# Reading a minibinder's interface with a bacterial RidA family protein

This site on a bacterial RidA family protein poses a problem of competition with water. Its helices and loops expose many acidic and polar groups, and a binder must make up for the hydration they lose when covered. The binder here is a 78-residue minibinder.

Target sequence: MRVHEVIHTDKGPAALGPYSQATKLPVGDRSLVFVAGQIPLDPETGELIGGSAGDQAHRVMQNVQVILEAAGSSLDQVLKTTIFLSSMDLFAEVNEAYASYFVDAPPARATVAVAGLPKNVEVEIEVLGYC

Starting binder sequence: MIYFVVTEAGEVLRLERDGDRQRLTILANVKNPELRAKAGSPDIRFPLFRSSNGIRYLLVRHKNRVIFYARVKELEVQ

Predicted complex (target, then binder):
Amino acid sequence: MRVHEVIHTDKGPAALGPYSQATKLPVGDRSLVFVAGQIPLDPETGELIGGSAGDQAHRVMQNVQVILEAAGSSLDQVLKTTIFLSSMDLFAEVNEAYASYFVDAPPARATVAVAGLPKNVEVEIEVLGYC
Amino acid sequence: MIYFVVTEAGEVLRLERDGDRQRLTILANVKNPELRAKAGSPDIRFPLFRSSNGIRYLLVRHKNRVIFYARVKELEVQ
């Protein structure tokens, strides 16, 4: 028997493989929320958006937001993010877009460039939150 | 200060900042339902910025939820 809840929303991109949009684990009177790494998919078409790394980061953060909300969480309840980039040359542009989604104290964060990302995207962000 | 914004998608907005108060008025072509519902709210916030590639973005929050973002095509400051 699973101890975690599987999160699904039509407001986020459908899973393109064997993963859930998020999972939610009860811990005492709260829950931890693990949001699958988001890539810049349009949630209505399932296709990658075009545009700059900034456009892509905005799309990614919007996907993160709606999935957190489906779990009963929010951008205010993010503990940790991990930003995966195709190149560190994209850091400044992605960071500027990313920063605009956090009002007060930003979450803990790691940012790395990687050898490859799904569908050859330039940015992927995974999120750990709570509710 | 008053900003008139035309987005790349053709939305036309009037943005006003007066101290801590921020106000957004839809002038034309907004289909986004959350922005239509929350325009005029005193809880609206809208930082404008430029990225390193020269593209400006408008991002609109209602409280701490991002309800709208767009590339800015034209910006006029009054």
């Amino acid at each position: 028997m699973r101890v975690h809840e599987v999160i699904h929303t039509d407001k986020g991109p459908a899973a393109l493989g064997p993963y859930s949009q998020a999972t939610k684990l009860p811990v005492g009177d709260r829950s931890l929320v693990f949001v699958a790494g988001q890539i810049p998919l349009d949630p209505e078409t399932g296709e990658l958006i075009g545009g700059s790394a900034g456009d892509q980061a905005h799309r990614v953060m919007q996907n993160v937001q709606v999935i957190l909300e489906a779990a009963g969480s929010s951008l205010d309840q993010v503990l940790k993010t991990t930003i995966f980039l195709s190149s560190m040359d994209l850091f400044a542009e992605v960071n500027e877009a990313y920063a605009s989604y956090f009002v007060d104290a930003p979450p803990a964060r790691a940012t790395v460039a990687v050898a490859g990302l799904p569908k050859n995207v330039e940015v992927e962000i995974e999120v750990l939150g709570y509710c | 200060m008053i900003y008139f914004v035309v987005t790349e998608a053709g939305e036309v907005l009037r943005l006003e900042r007066d101290g801590d108060r921020q106000r957004l008025t839809i002038l034309a072509n907004v289909k986004n339902p959350e922005l239509r519902a929350k325009a005029g709210s005193p809880d609206i916030r809208f930082p404008l910025f430029r990225s390193s590639n020269g593209i400006r973005y408008l991002l609109v929050r209602h409280k701490n939820r991002v309800i709208f973002y767009a590339r800015v095509k034209e910006l006029e400051v009054q």

All structures here are computed, and every binding outcome is judged from those models rather than measured. Each candidate is made from the running best and compared with it. Target residues are marked as such; all others are the binder's.

## p.Pro47Leu + p.Leu59Val

What comes of changing two nonpolar residues on strands 4 and 5?

Prediction: This candidate binds better and becomes the running best. Leu47 reaches target Ser100, whereas proline has no lasting contact. Val59 keeps target Ser100 but gives up target Tyr101, and Ser51 gains a hydrogen bond to target Glu96. Leucine may suit a strand better than proline, though neither replacement is tested alone.

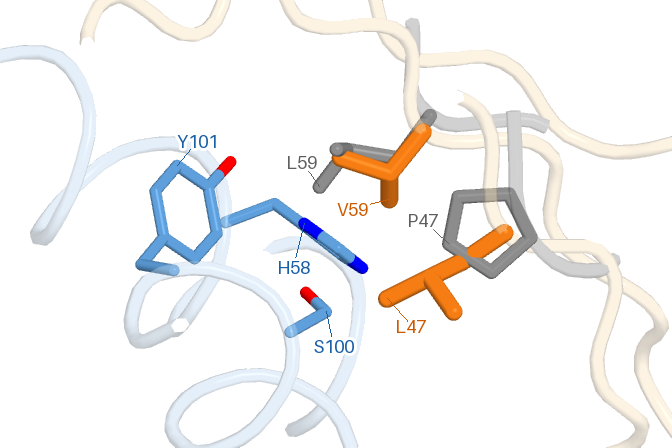
The p.Pro47Leu + p.Leu59Val sites, with old side chains gray, new ones orange, and target His58, Ser100 and Tyr101 blue. These views use one predicted model apiece and draw its polar contacts as dashes; the text counts only contacts that most of the models share.

## p.Ser52Arg + p.Asn53Met

How do longer side chains fare in this loop?

Prediction: Binding is far worse. Ser52 and Asn53 hydrogen-bond to target Glu96 and Glu93, respectively. Small polar groups may fit these carboxylates best, but the candidate cannot be placed reliably, so its contacts are unknown.

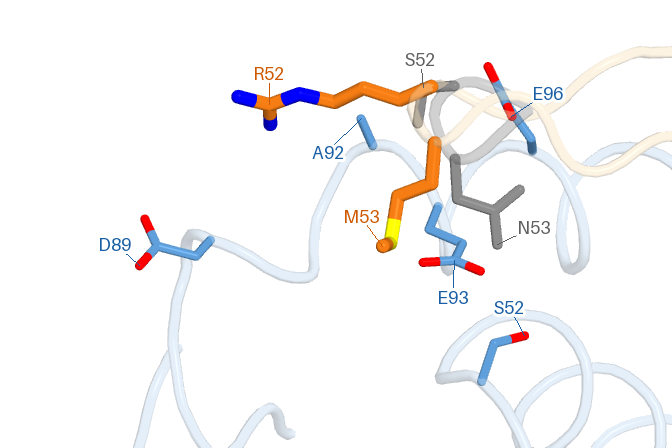
Replacements p.Ser52Arg + p.Asn53Met, with target Glu93 and Glu96.

## p.Val66Pro + p.Tyr69Phe

What if strand 6 takes a proline and sheds a hydroxyl?

Prediction: The pair binds far worse. In the running best, Val66 touches target Tyr101 and makes a backbone hydrogen bond to target Gln65, while Tyr69 rests against target His58 and Gln62. Proline could distort the strand, but there is no trustworthy complex to check.

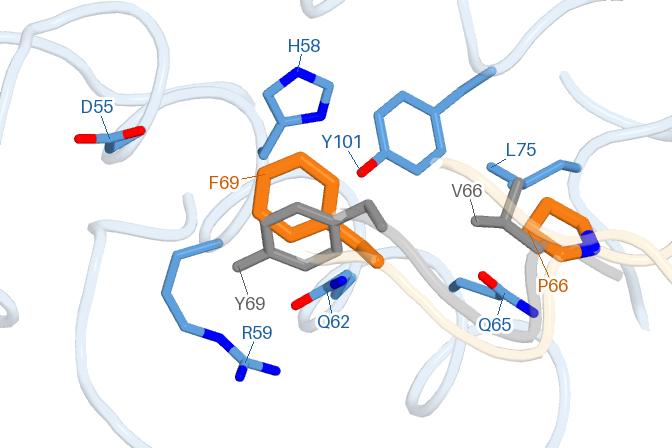
Replacements p.Val66Pro + p.Tyr69Phe, with target His58, Gln62, Gln65 and Tyr101.

## p.Ser52Asn + p.Arg65Tyr

How does a loop amide combine with an aromatic ring on strand 6?

Prediction: Far worse binding follows. The replacements remove the serine that hydrogen-bonds to target Glu96 and the arginine that forms a salt bridge with target Glu69. Losing the charge pair may matter, although the new arrangement is too uncertain to interpret.

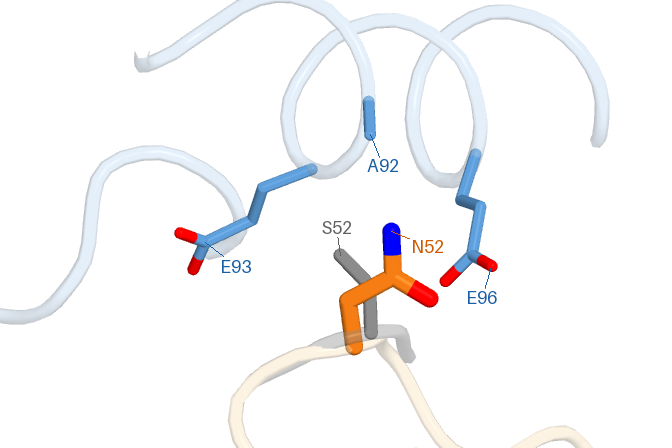
Replacement p.Ser52Asn, with target Ala92, Glu93 and Glu96.

## p.Arg61Ile + p.Arg65Thr

What happens when branched residues replace arginines on strands 5 and 6?

Prediction: The candidate binds far worse, with no dependable placement. Arg61 hydrogen-bonds to the backbone of target Ser100 and Tyr101, which an isoleucine side chain cannot do. Threonine lacks the charge that pairs Arg65 with target Glu69. Either loss could be responsible.

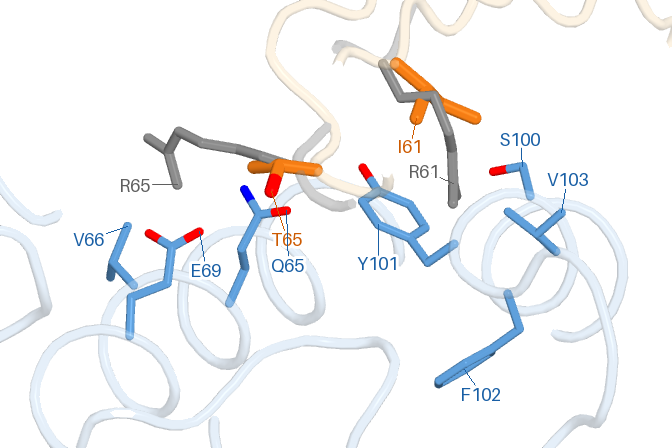
Replacements p.Arg61Ile + p.Arg65Thr overlaid on the earlier pose, with target Glu69, Ser100 and Tyr101.

## p.Phe49Tyr

What does one added hydroxyl do on strand 4?

Prediction: Binding is far better, and the replacement joins the running best. Phe49 lies against target Ser100; Tyr49 instead lies against target Glu96 and hydrogen-bonds to target His58. Tyr57 also gains contacts with target Asp55. The hydroxyl probably anchors the ring by giving it a polar partner while preserving its ability to pack.

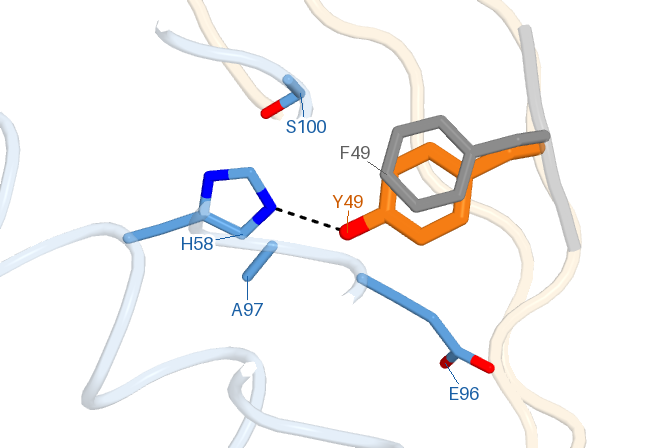
Replacement p.Phe49Tyr, with target His58, Glu96 and Ser100.

## p.Arg61Ser + p.Arg71Pro

How do serine and proline compare with arginines on strands 5 and 6?

Prediction: This version binds worse. Arg61 hydrogen-bonds to the backbone of target Ser100 and touches target Val103, while Arg71 forms a salt bridge with target Asp55. Neither new residue holds a contact, probably for lack of reach.

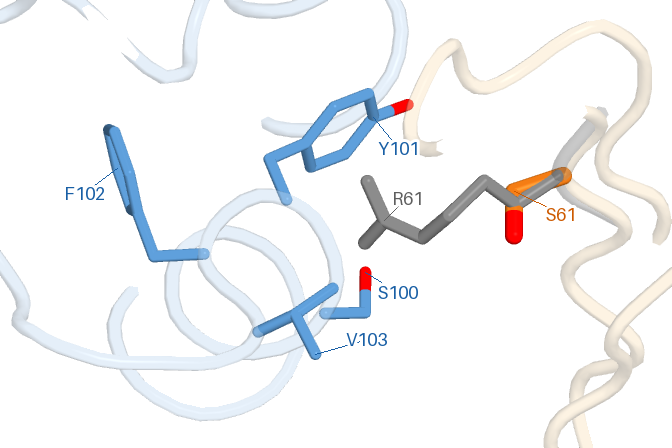
Replacement p.Arg61Ser, with target Ser100, Tyr101 and Val103.

## p.Val12Arg + p.Ser51Asn

What follows from a charge on strand 2 and an amide on strand 4?

Prediction: Binding is essentially unchanged, and the running best stands. Position 12 has no steady target contact either way. Position 51 trades a hydrogen bond to target Glu96 for one to target Glu93, apparently an even exchange.

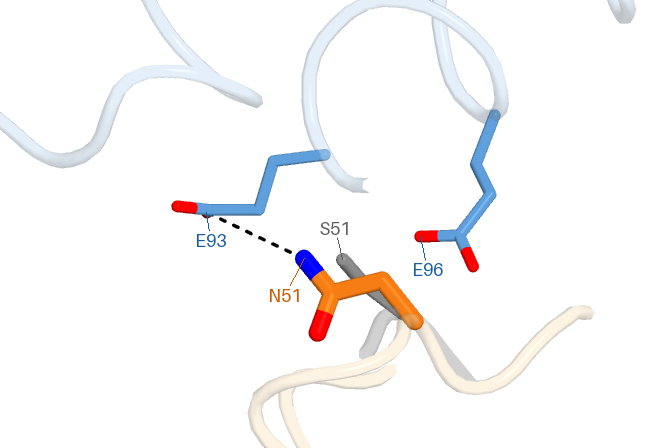
Replacement p.Ser51Asn, with target Glu93 and Glu96.

## p.Arg65Asn

What is the effect of a neutral amide at this strand 6 position?

Prediction: On its own, it makes binding far worse. Arg65 lies along target Gln65 and forms a salt bridge with target Glu69; Asn65 only grazes them. Tyr57 also loses packing against target Asp55. The position seems to need length and positive charge.

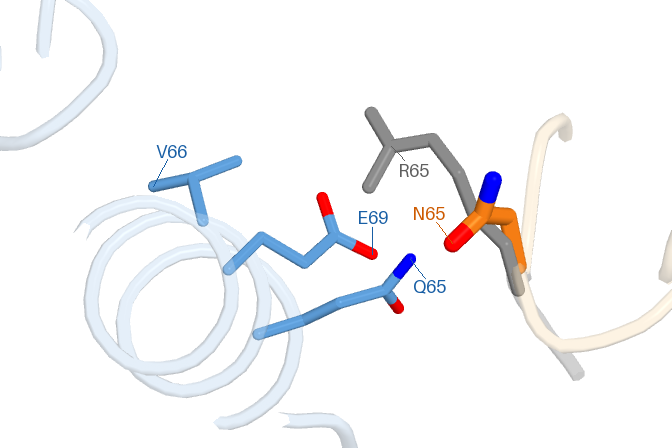
Replacement p.Arg65Asn, with target Gln65 and Glu69.

## p.Tyr57Gln + p.Tyr69Leu

What if nonaromatic residues replace tyrosines on strands 5 and 6?

Prediction: The result is far worse binding. Tyr57 hydrogen-bonds to target Ser52 and Asp55 and leans on target His58, whereas Gln57 scarcely reaches that patch. Leu69 keeps tyrosine's contacts with target His58 and Gln62, which points toward position 57 without isolating it.

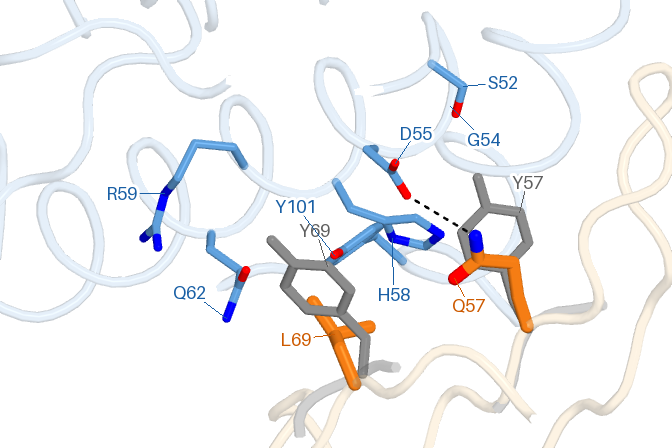
Replacements p.Tyr57Gln + p.Tyr69Leu, with target Ser52, Asp55, His58 and Gln62.

## p.Asn53Trp + p.Tyr69His

How does a large loop ring pair with a smaller one on strand 6?

Prediction: The combination binds worse. Trp53 spreads beyond asparagine's partner, target Glu93, onto target Ser52, Ala53 and Leu90. However, His69 loses target Gln62, and Tyr57 no longer packs against target Asp55. The broader loop contact seems not to offset these losses.

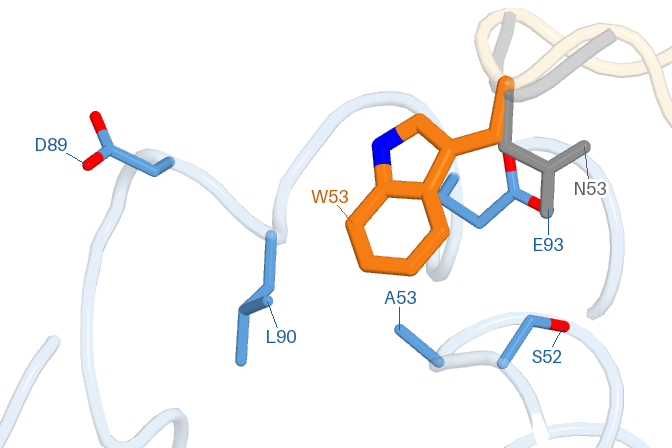
Replacement p.Asn53Trp, with target Ser52, Ala53, Leu90 and Glu93.

## p.Val66Pro + p.Tyr69Phe, with Tyr49

How does this strand 6 pair fare with Tyr49 present?

Prediction: Again it binds far worse. Pro66 retains the backbone hydrogen bond to target Gln65 and adds contact with target Leu75; Phe69 still meets target His58 and Gln62. Elsewhere, packing is lost between Val59 and target Ser100, and between Arg65 and target Gln65. These changes only partly explain so large a drop.

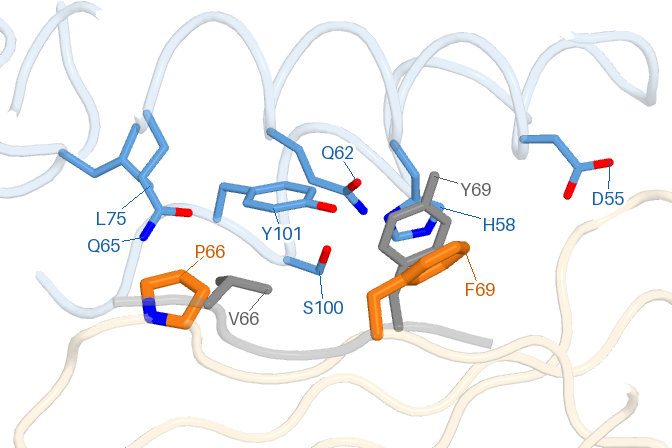
Replacements p.Val66Pro + p.Tyr69Phe, with target His58, Gln62, Gln65 and Leu75.

## p.Arg65Asn + p.Tyr69Asn

What do two asparagines do on strand 6?

Prediction: Binding is far worse, and no convincing complex emerges. Gone are the charge facing target Glu69 and the ring against target His58 and Gln62. Since p.Arg65Asn is damaging alone, the share due to position 69 is unclear.

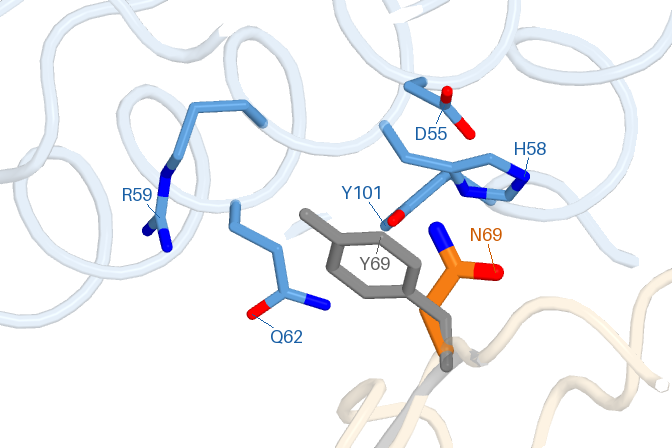
Replacement p.Tyr69Asn overlaid on the earlier pose, with target His58 and Gln62.

## p.Tyr3Leu + p.Asn53Ser

What comes of smaller side chains on strand 1 and in the loop?

Prediction: This candidate binds better, and both replacements enter the running best. Like asparagine, Ser53 hydrogen-bonds to target Glu93, but it also uses its backbone. Ser51 and Ser52 gain hydrogen bonds to the same glutamate, suggesting a closer loop fit. Neither residue at position 3 steadily touches the target, though an indirect contribution remains possible.

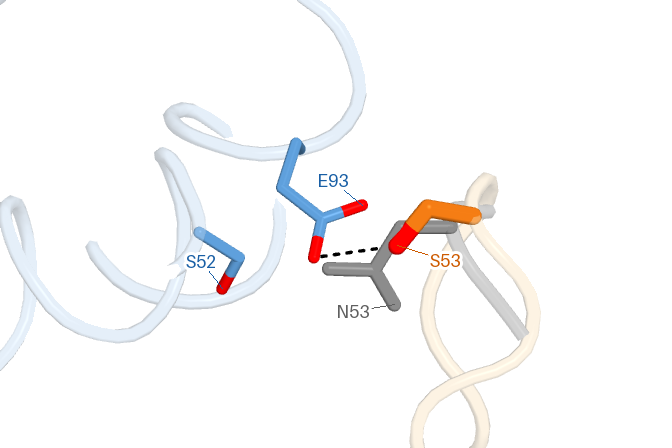
Replacement p.Asn53Ser, with target Ser52 and Glu93.

## p.Tyr49His + p.Arg61Leu

What if strand 4 takes histidine and strand 5 leucine?

Prediction: The design binds far worse. His49 preserves the hydrogen bond to target His58, but Leu61 merely brushes target Ser100 and Val103, without arginine's bonds to the target backbone. Ser52 and Ser53 also lose hydrogen bonds to target Glu93. Position 61 is a plausible cause, but is not isolated.

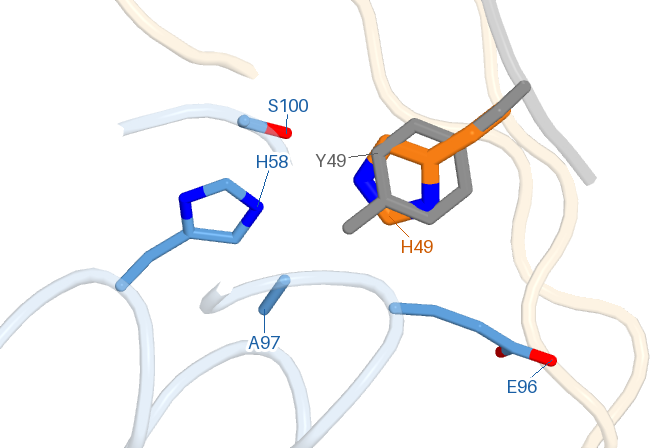
Replacement p.Tyr49His, with target His58, Glu96 and Ala97.

## p.Ser51Ala + p.Val59Leu

How does alanine on strand 4 combine with leucine's return to strand 5?

Prediction: Together they give far worse binding. Ala51 lacks the hydroxyl that bonds to target Glu93, and Ser52 and Ser53 lose bonds there too. Position 59 shifts from target Ser100 to target Tyr101, and Leu47 loses target Ser100. New strand 6 contacts with target Arg59 and Gln62 apparently cannot compensate.

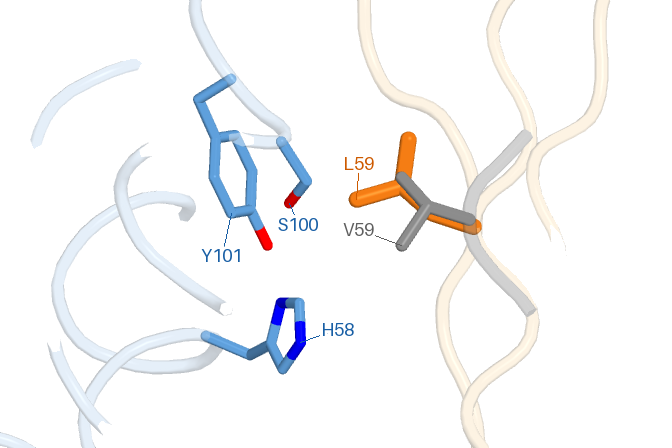
Replacement p.Val59Leu, with target His58, Ser100 and Tyr101.

## What does this target want from a binder?

The best design overall carries p.Tyr3Leu + p.Pro47Leu + p.Phe49Tyr + p.Asn53Ser + p.Leu59Val and is predicted to bind far better than the start.

Final binder sequence: MILFVVTEAGEVLRLERDGDRQRLTILANVKNPELRAKAGSPDIRFLLYRSSSGIRYLVVRHKNRVIFYARVKELEVQ

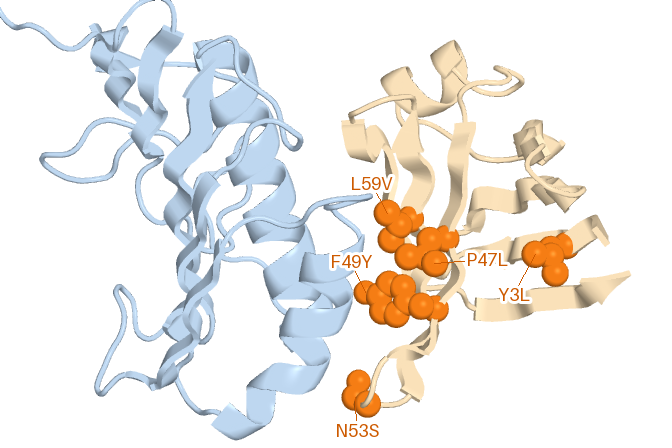
The final complex, with the target pale blue, the binder pale orange and side chains that differ from the start as orange spheres.

The predictions favor polar groups held at the right reach. The clearest evidence, from single replacements, supports tyrosine at 49 for target His58 and arginine at 65 for target Glu69.

Paired replacements suggest the rest: small hydroxyl-bearing residues at 51 to 53 around target Glu93 and Glu96, Tyr57 and Arg71 at target Asp55, and Arg61 at the backbone of target Ser100 and Tyr101. Leu47 and Val59 supply nonpolar packing against target Ser100, as do Val66 against target Tyr101 and the Tyr69 ring against target His58 and Gln62.

The models disfavor candidates that swap the interface arginines for neutral residues, add bulk at 52 or 53, or put proline in strand 6.